# Editing a nanobody against dynein light chain

Target, a eukaryotic dynein light chain: MSLRKIIIKHLDMSQEMQKDALDIASQALDKFCIEKHIAAYIKKEFDKKYGPFWHCVVGRNFGSCVTHKANHFIYFYLSQIAILLFKAD

Starting nanobody, numbered sequentially along the chain: QVQLVESGGGLVQAGGSLRLSCAVSGRTSSIFSVGWFRQAPGKEREFVAGILLNIGYTYVADSAKGRFTISRDNAKNSVYLQMDSLKPEDTALYYCAADADRRVVDFGVPDGYDYWGQGTQVTVSS

The predicted pose of the binder on its target:
Amino acid sequence: MSLRKIIIKHLDMSQEMQKDALDIASQALDKFCIEKHIAAYIKKEFDKKYGPFWHCVVGRNFGSCVTHKANHFIYFYLSQIAILLFKAD
Amino acid sequence: QVQLVESGGGLVQAGGSLRLSCAVSGRTSSIFSVGWFRQAPGKEREFVAGILLNIGYTYVADSAKGRFTISRDNAKNSVYLQMDSLKPEDTALYYCAADADRRVVDFGVPDGYDYWGQGTQVTVSS
Repeated sequence: MSLRKIIIKHLDMSQEMQKDALDIASQALDKFCIEKHIAAYIKKEFDKKYGPFWHCVVGRNFGSCVTHKANHFIYFYLSQIAILLFKAD
Repeated sequence: QVQLVESGGGLVQAGGSLRLSCAVSGRTSSIFSVGWFRQAPGKEREFVAGILLNIGYTYVADSAKGRFTISRDNAKNSVYLQMDSLKPEDTALYYCAADADRRVVDFGVPDGYDYWGQGTQVTVSS
């Protein structure tokens, strides 16, 4: 339960942003159980720190195809939950 | 080859503090994560805290949350465990361990770490 597994699938993101993505996702998982609420929390925190308009998808089994701004993309698993976070423009 | 050397253990009164160091040497650029584990006599090794070295993301076990802080100094190739508000239950041999896997990290699984130190003893008196 307290153990944490991380799998980084793809990223194009600065190390500072990567740390924030992992930290904020961890906070979201501690606060919320519903995937939509987890996604909303992560998106809102990134909008606050890095400016709008970030997009976040959270789930256990989904496909995705997105176009993203350079250096503004991360796709990772945290505790068996897939998290896609990116900025299109 | 990577070598890990722990230091900073000792005897301290309950409520006190200690700072453990894990010096990493050898092919240090290959290390992705470092974890601290502890083992009391007759018990299995227990995860305490871990850090992703380049990213700086940290994770602390529930038993140590709010009391222990893990940090790094990449220039010195060192990882630190600051232990505050120590309890007799924290008495154990403390190990640092390192993992070279850059894509998958499972902090709490000892078998997931490639390199281990010899340990440093922490004893907390009541």

All structures and outcomes here were computed, and none was confirmed by experiment.

## Round 1

Y59S/R103A/F107A scored far below the starting sequence and gave no reliable pose. In CDR2, Y59 had packed against target L3 and R4. In CDR3, R103 had made a backbone hydrogen bond to target I8, and F107 had both packed against target R4 and bonded to its backbone. Alanine can still form backbone bonds, so removing the aromatic rings was the likelier cause.

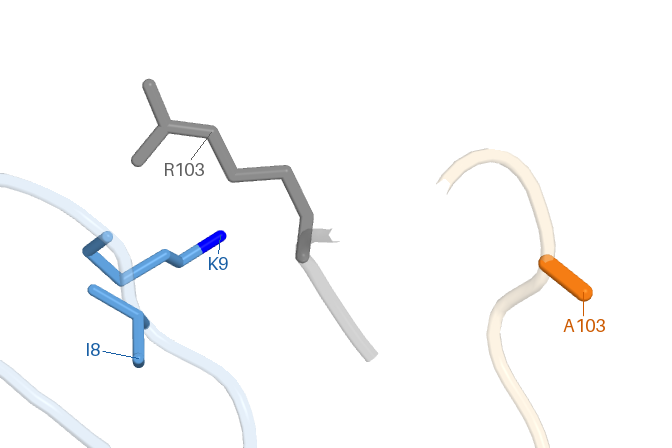
R103A overlaid on the parent pose near target I8 and K9, with the old side chain gray, the new one orange and target residues blue. In every panel, a dashed line is a polar contact in that particular model; only those that persist from model to model count as bonds in the text.

## Round 2

N54A/D106S/G108L was predicted to diminish binding sharply, and its placement was uncertain. Binder D106 had rested against target K5, while N54 and G108 had only grazed target Q15 and L3, respectively. Serine removed a negative charge beside a lysine, and leucine may have crowded a spot suited to glycine.

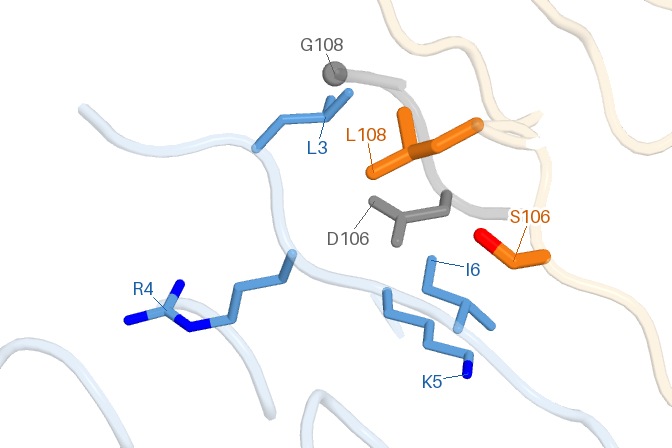
D106S and G108L with target L3, R4, K5 and I6.

## Round 3

With I55V/D106N/G108D, predicted binding was greatly reduced. The shorter V55 in CDR2 kept target Q18 and K19 but no longer reached L22, and N106 still packed on target K5, now without a charge. D108 formed a salt bridge with target R4, and binder F107 gained target I6. The new contacts did not compensate, perhaps because D106's charge or G108's flexibility mattered more.

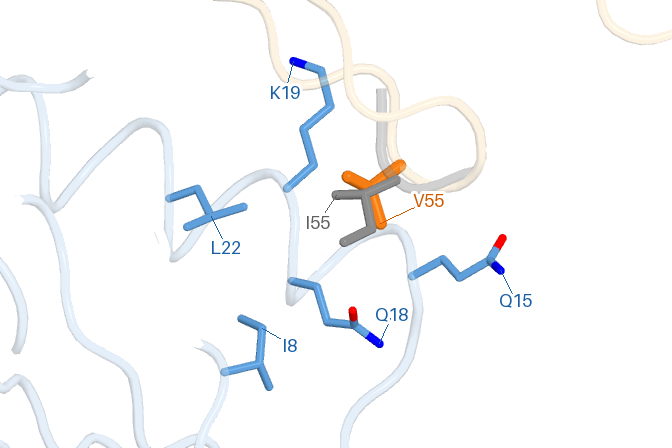
I55V with target I8, Q15, Q18, K19 and L22.

## Round 4

I55T/Y59T/R103E was far inferior by the score. T55 lost target L22, and T59 held target L3 but gave up R4. E103 preserved the backbone bond to target I8, whereas the unedited binder F107 lost its backbone bond to target R4. Small polar threonines probably covered the target less well, and the tyrosine may have helped hold R4 in place.

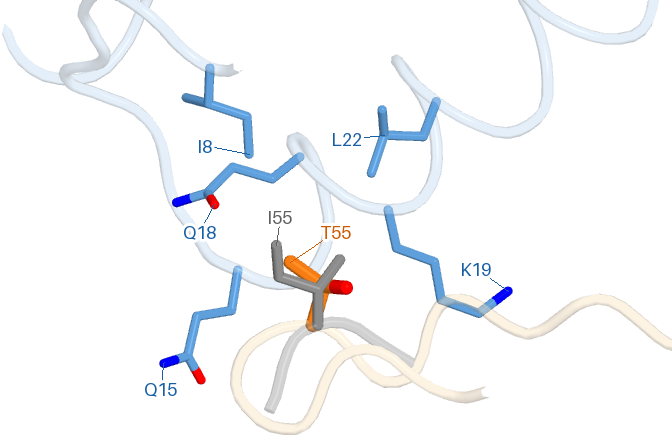
I55T with target I8, Q15, Q18, K19 and L22.

## Round 5

D101R/R103G/V109R was predicted to boost binding and became the parent sequence. G103 retained the backbone bond to target I8, so that bond needed no side chain. R109 reached target S2, where valine had made no lasting contact, and position 101 had no stable partner before or after. Binder I55 traded target L22 for Q15, suggesting that losing L22 did not alone explain rounds 3 and 4. The longer reach of R109 may have helped, but the gain belonged to the edits as a set.

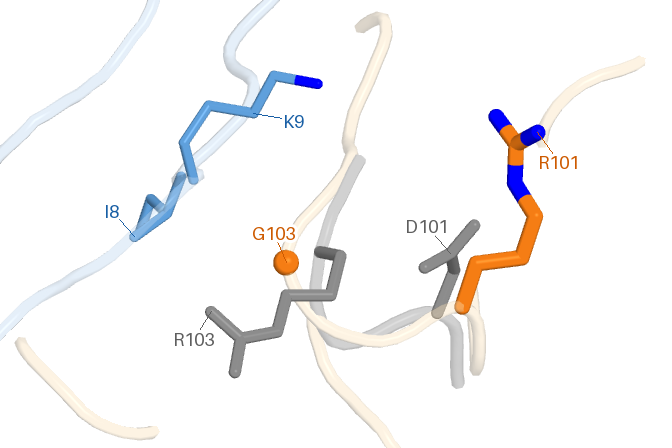
R103G and D101R with target I8 and K9.

## Round 6

N54T/G56E/Y57M was predicted to be severely damaging, with no dependable pose. These CDR2 positions had faced a target helix, N54 brushing its Q15 and G56 its K19. Y57 had packed against target I6, L22 and D23 and hydrogen-bonded to R4 and S26. Methionine offers neither a flat ring nor a hydroxyl, which made it a plausible culprit.

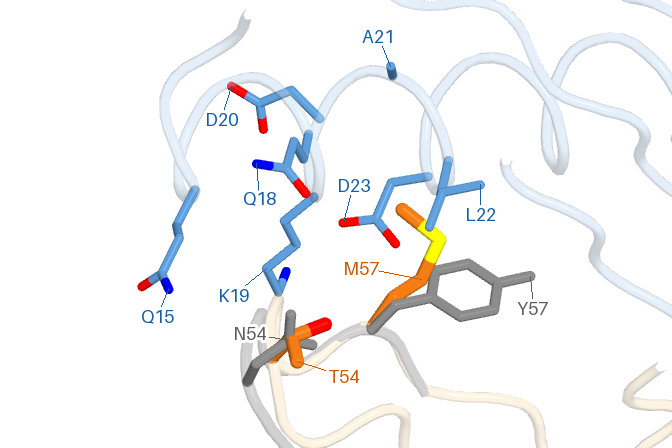
Y57M and N54T overlaid on the parent pose, with target Q15 and Q18 through D23.

## Round 7

Y57S/F107L/G108D fell far below the parent sequence in score, and the complex could not be modelled with confidence. Serine has a hydroxyl but is too short to fill Y57's place against target I6 and L22. Leucine removed the ring that lay on target R4, and aspartate put a charge where glycine had skimmed target M1 and L3. Any of these could have contributed.

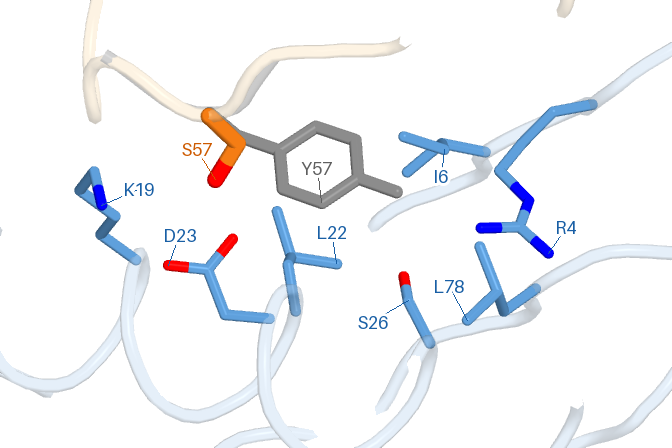
Y57S overlaid on the parent pose, with target R4, I6, K19, L22, D23, S26 and L78.

## Round 8

Predicted binding was reduced by I31V/Y57F/P110L. F57 kept the packing on target I6, L22 and D23 but, lacking a hydroxyl, lost the hydrogen bonds to R4 and S26. Positions 31 in CDR1 and 110 in CDR3 had no consistent contact in either form, yet binder D106 and R109 both let go of target S2. The missing hydroxyl was the most direct explanation, though replacing proline may also have loosened CDR3.

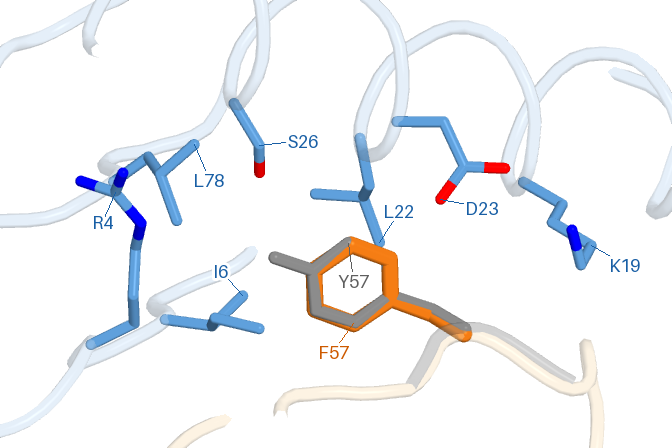
Y57F with target R4, I6, K19, L22, D23, S26 and L78.

## Round 9

V105T/G108P/R109K scored below the parent sequence. T105 matched valine's backbone bond and packing with target I6, and P108 packed on target R4. K109 left target S2 and brought its positive charge close to R4, a likely repulsion.

Elsewhere, binder D106 swapped its hydrogen bond to target S2 for a salt bridge with R4. Binder Y57 bonded to the backbone of target L3, framework F47 lost that leucine, and I55 moved from target Q15 back to L22. The rearranged interface apparently fitted less well.

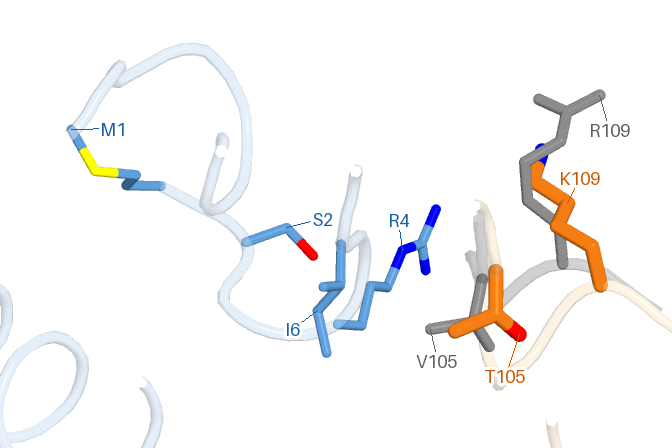
V105T and R109K with target M1, S2, R4 and I6.

## Round 10

L52I/Y57F/G108P was predicted to diminish binding substantially. In CDR2, I52 touched target I6 and L22 as lightly as leucine had. F57 again packed without hydrogen bonds, and P108 again met target R4. The binder also lost F47's contact with target L3, D106's bond to target S2 and F107's packing on target R4. The F47 and D106 losses recurred from round 9, suggesting that a rigid proline at 108 disturbed the fit around the target's N-terminus.

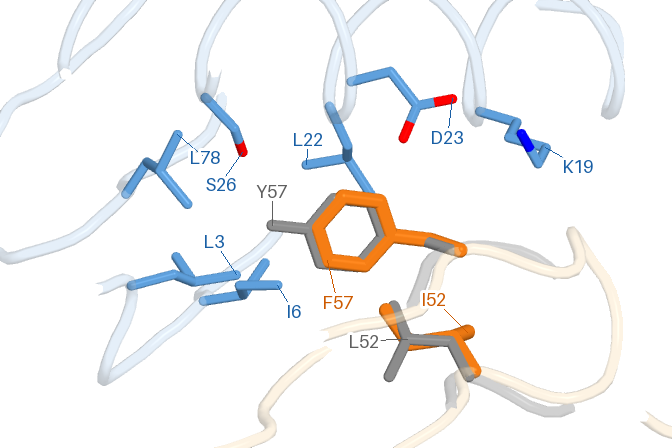
Y57F and L52I with target L3, I6, K19, L22, D23, S26 and L78.

## Round 11

F32Y/A100V/P110E was superior by the score and was carried forward as the parent sequence. In CDR1, Y32 just reached target I8, with which phenylalanine had made no stable contact. Positions 100 and 110 in CDR3 remained without a regular partner, but binder G108 gained a backbone hydrogen bond to target M1. The edits may have let CDR3 settle further along the target's N-terminus, although their separate effects were unknown.

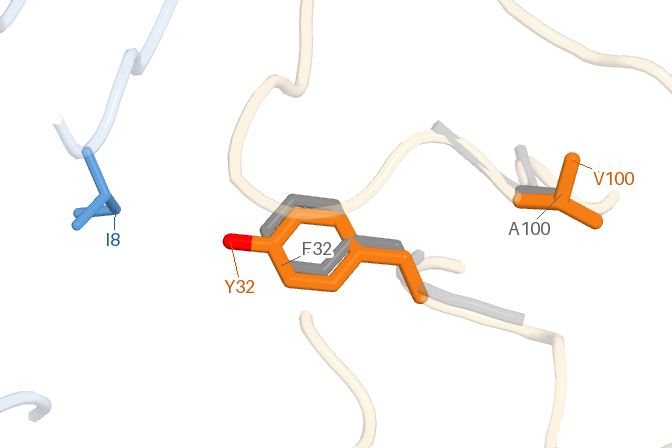
F32Y and A100V with target I8.

## Round 12

For L52A/Y57F/Y59D, predicted binding dropped steeply and no trustworthy pose emerged. Binder L52 had only skimmed target L22. Phenylalanine at 57 removed the hydroxyl that had bonded to target S26, and aspartate at 59 replaced the ring on target L3 and R4. A short charged group is a poor partner for leucine, which may have outweighed any attraction to the arginine.

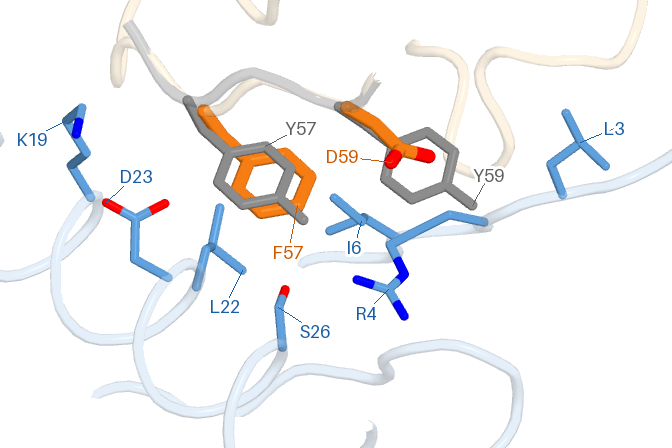
Y57F and Y59D overlaid on the parent pose, with target L3, R4, I6, K19, L22, D23 and S26.

## Round 13

I55L/Y59L/D106L was predicted to be highly damaging and left the binding mode unresolved. Binder I55 had lain against target Q15, Q18 and K19, and Y59 against L3 and R4. D106 had hydrogen-bonded to target S2 and packed on K5. Leucine could not supply that hydrogen bond, and it changed the shape at 55 and 59, so hydrophobicity alone seemed insufficient.

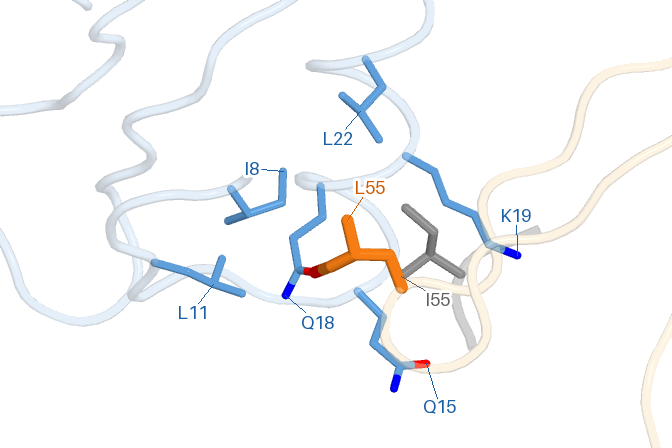
I55L with target I8, L11, Q15, Q18, K19 and L22.

## Round 14

G56F/Y57N/V105I scored far below the parent sequence, without a credible pose. Phenylalanine added bulk where glycine had passed close to target K19, and asparagine removed the ring that packed on target I6, L22 and D23. Isoleucine was a milder change to V105, which had packed on target I6 and bonded to its backbone. The CDR2 edits were therefore the likelier cause.

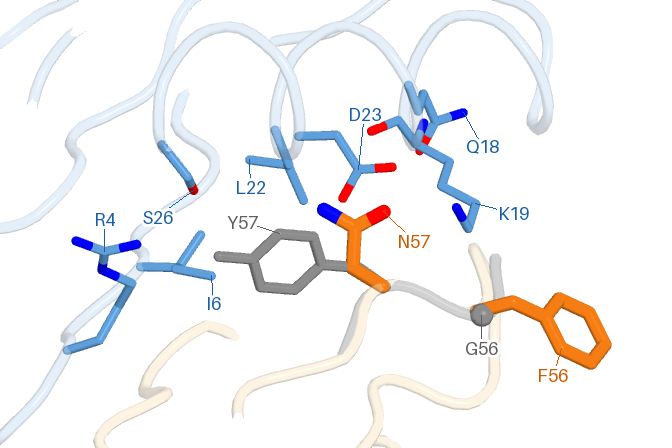
Y57N and G56F overlaid on the parent pose, with target R4, I6, Q18, K19, L22, D23 and S26.

## Round 15

Y59K/G103P/F107D was predicted to reduce binding heavily, and no pose could be trusted. Lysine put a positive charge where Y59 had packed on target L3 and R4. Proline has no backbone NH and may have disrupted the pairing of position 103 with target I8. Aspartate removed the ring of F107, which had packed on target R4 while its backbone bonded to L3 and R4.

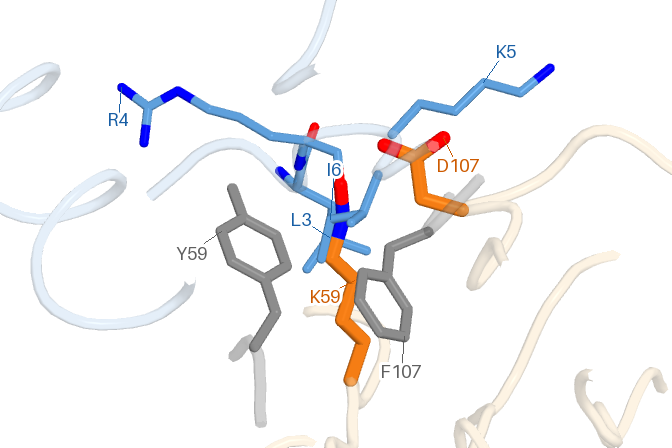
F107D and Y59K with target L3, R4, K5 and I6.

## Round 16

G56P/Y57L/V104T was markedly inferior by the score and yielded no well-defined complex. Proline restricted the CDR2 backbone beside target K19, and leucine could not reproduce Y57's hydrogen bond to target S26. Threonine made position 104 more polar where valine had packed on target I7. Each change plausibly worsened the fit.

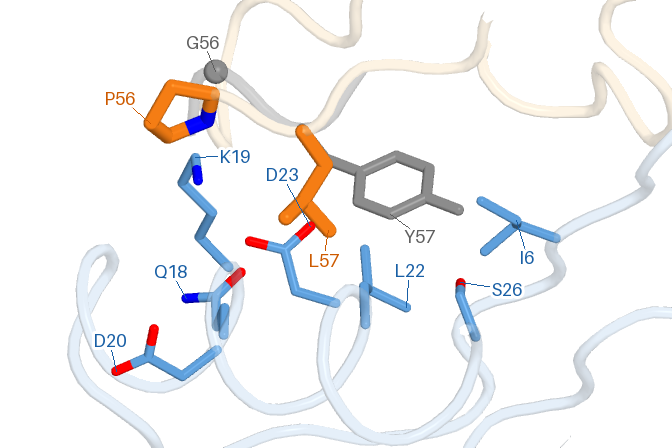
Y57L and G56P overlaid on the parent pose, with target I6, Q18, K19, D20, L22, D23 and S26.

## Round 17

Predicted binding was improved by I31V/L52I/G112A, which became the parent sequence. I52 lightly touched target I6 as well as L22, whereas leucine in the preceding parent had brushed only L22. Positions 31 in CDR1 and 112 in CDR3 made no persistent contact before or after, so the contacts explained little of the gain. I31V and L52I had appeared in rounds 8 and 10, and their presence here suggested that the accompanying edits caused those declines.

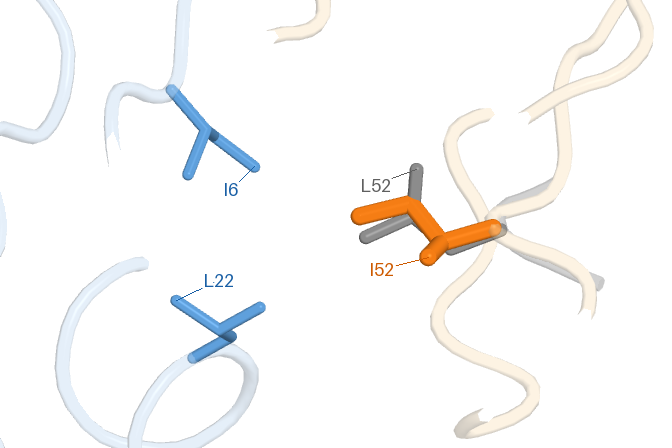
L52I with target I6 and L22.

## The resulting design and what the target favors

The round 17 design was the best overall, combining the edits of rounds 5, 11 and 17. It scored far above the start and had a confidently predicted interface.

Final sequence: QVQLVESGGGLVQAGGSLRLSCAVSGRTSSVYSVGWFRQAPGKEREFVAGIILNIGYTYVADSAKGRFTISRDNAKNSVYLQMDSLKPEDTALYYCAADVRRGVVDFGREDAYDYWGQGTQVTVSS

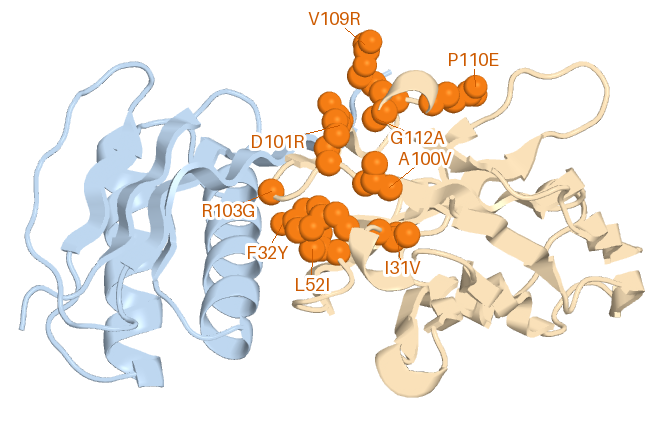
The whole final complex, with the target pale blue, the binder pale orange and side chains that differ from the start as orange spheres.

The predictions favored a CDR3 running along the target's N-terminal strand and tail. Its backbone bonds joined binder G103 to target I8, V105 to I6, F107 to L3 and R4, and G108 to M1. Along this stretch, the best design kept compact hydrophobic valines at 104 and 105 against target I7 and I6, an aspartate at 106 by target S2 and K5, and an aromatic ring at 107 on target R4. Glycine suited 103 and 108, and arginine at 109 reached target M1 and S2.

In CDR2, the predictions favored isoleucine at 55 against the target helix at Q15, Q18 and K19, with glycine beside it at 56. Tyrosine at 57 supplied both a ring for target I6, L22 and D23 and a hydroxyl suited to hydrogen bonding with R4 and S26. Aromatic Y59 covered target L3 and R4, with framework F47 also on L3.

The predictions disfavored every variant that replaced binder I55, G56, Y57, Y59, D106, F107 or G108, even those that gained a salt bridge. Proline at 103 and lysine at 109, near target R4, also appeared only in lower-scoring designs. Because edits always came in groups, these preferences were inferences. The favored approach was to preserve the core side chains and backbone pairing while adjusting residues at the edge of the interface.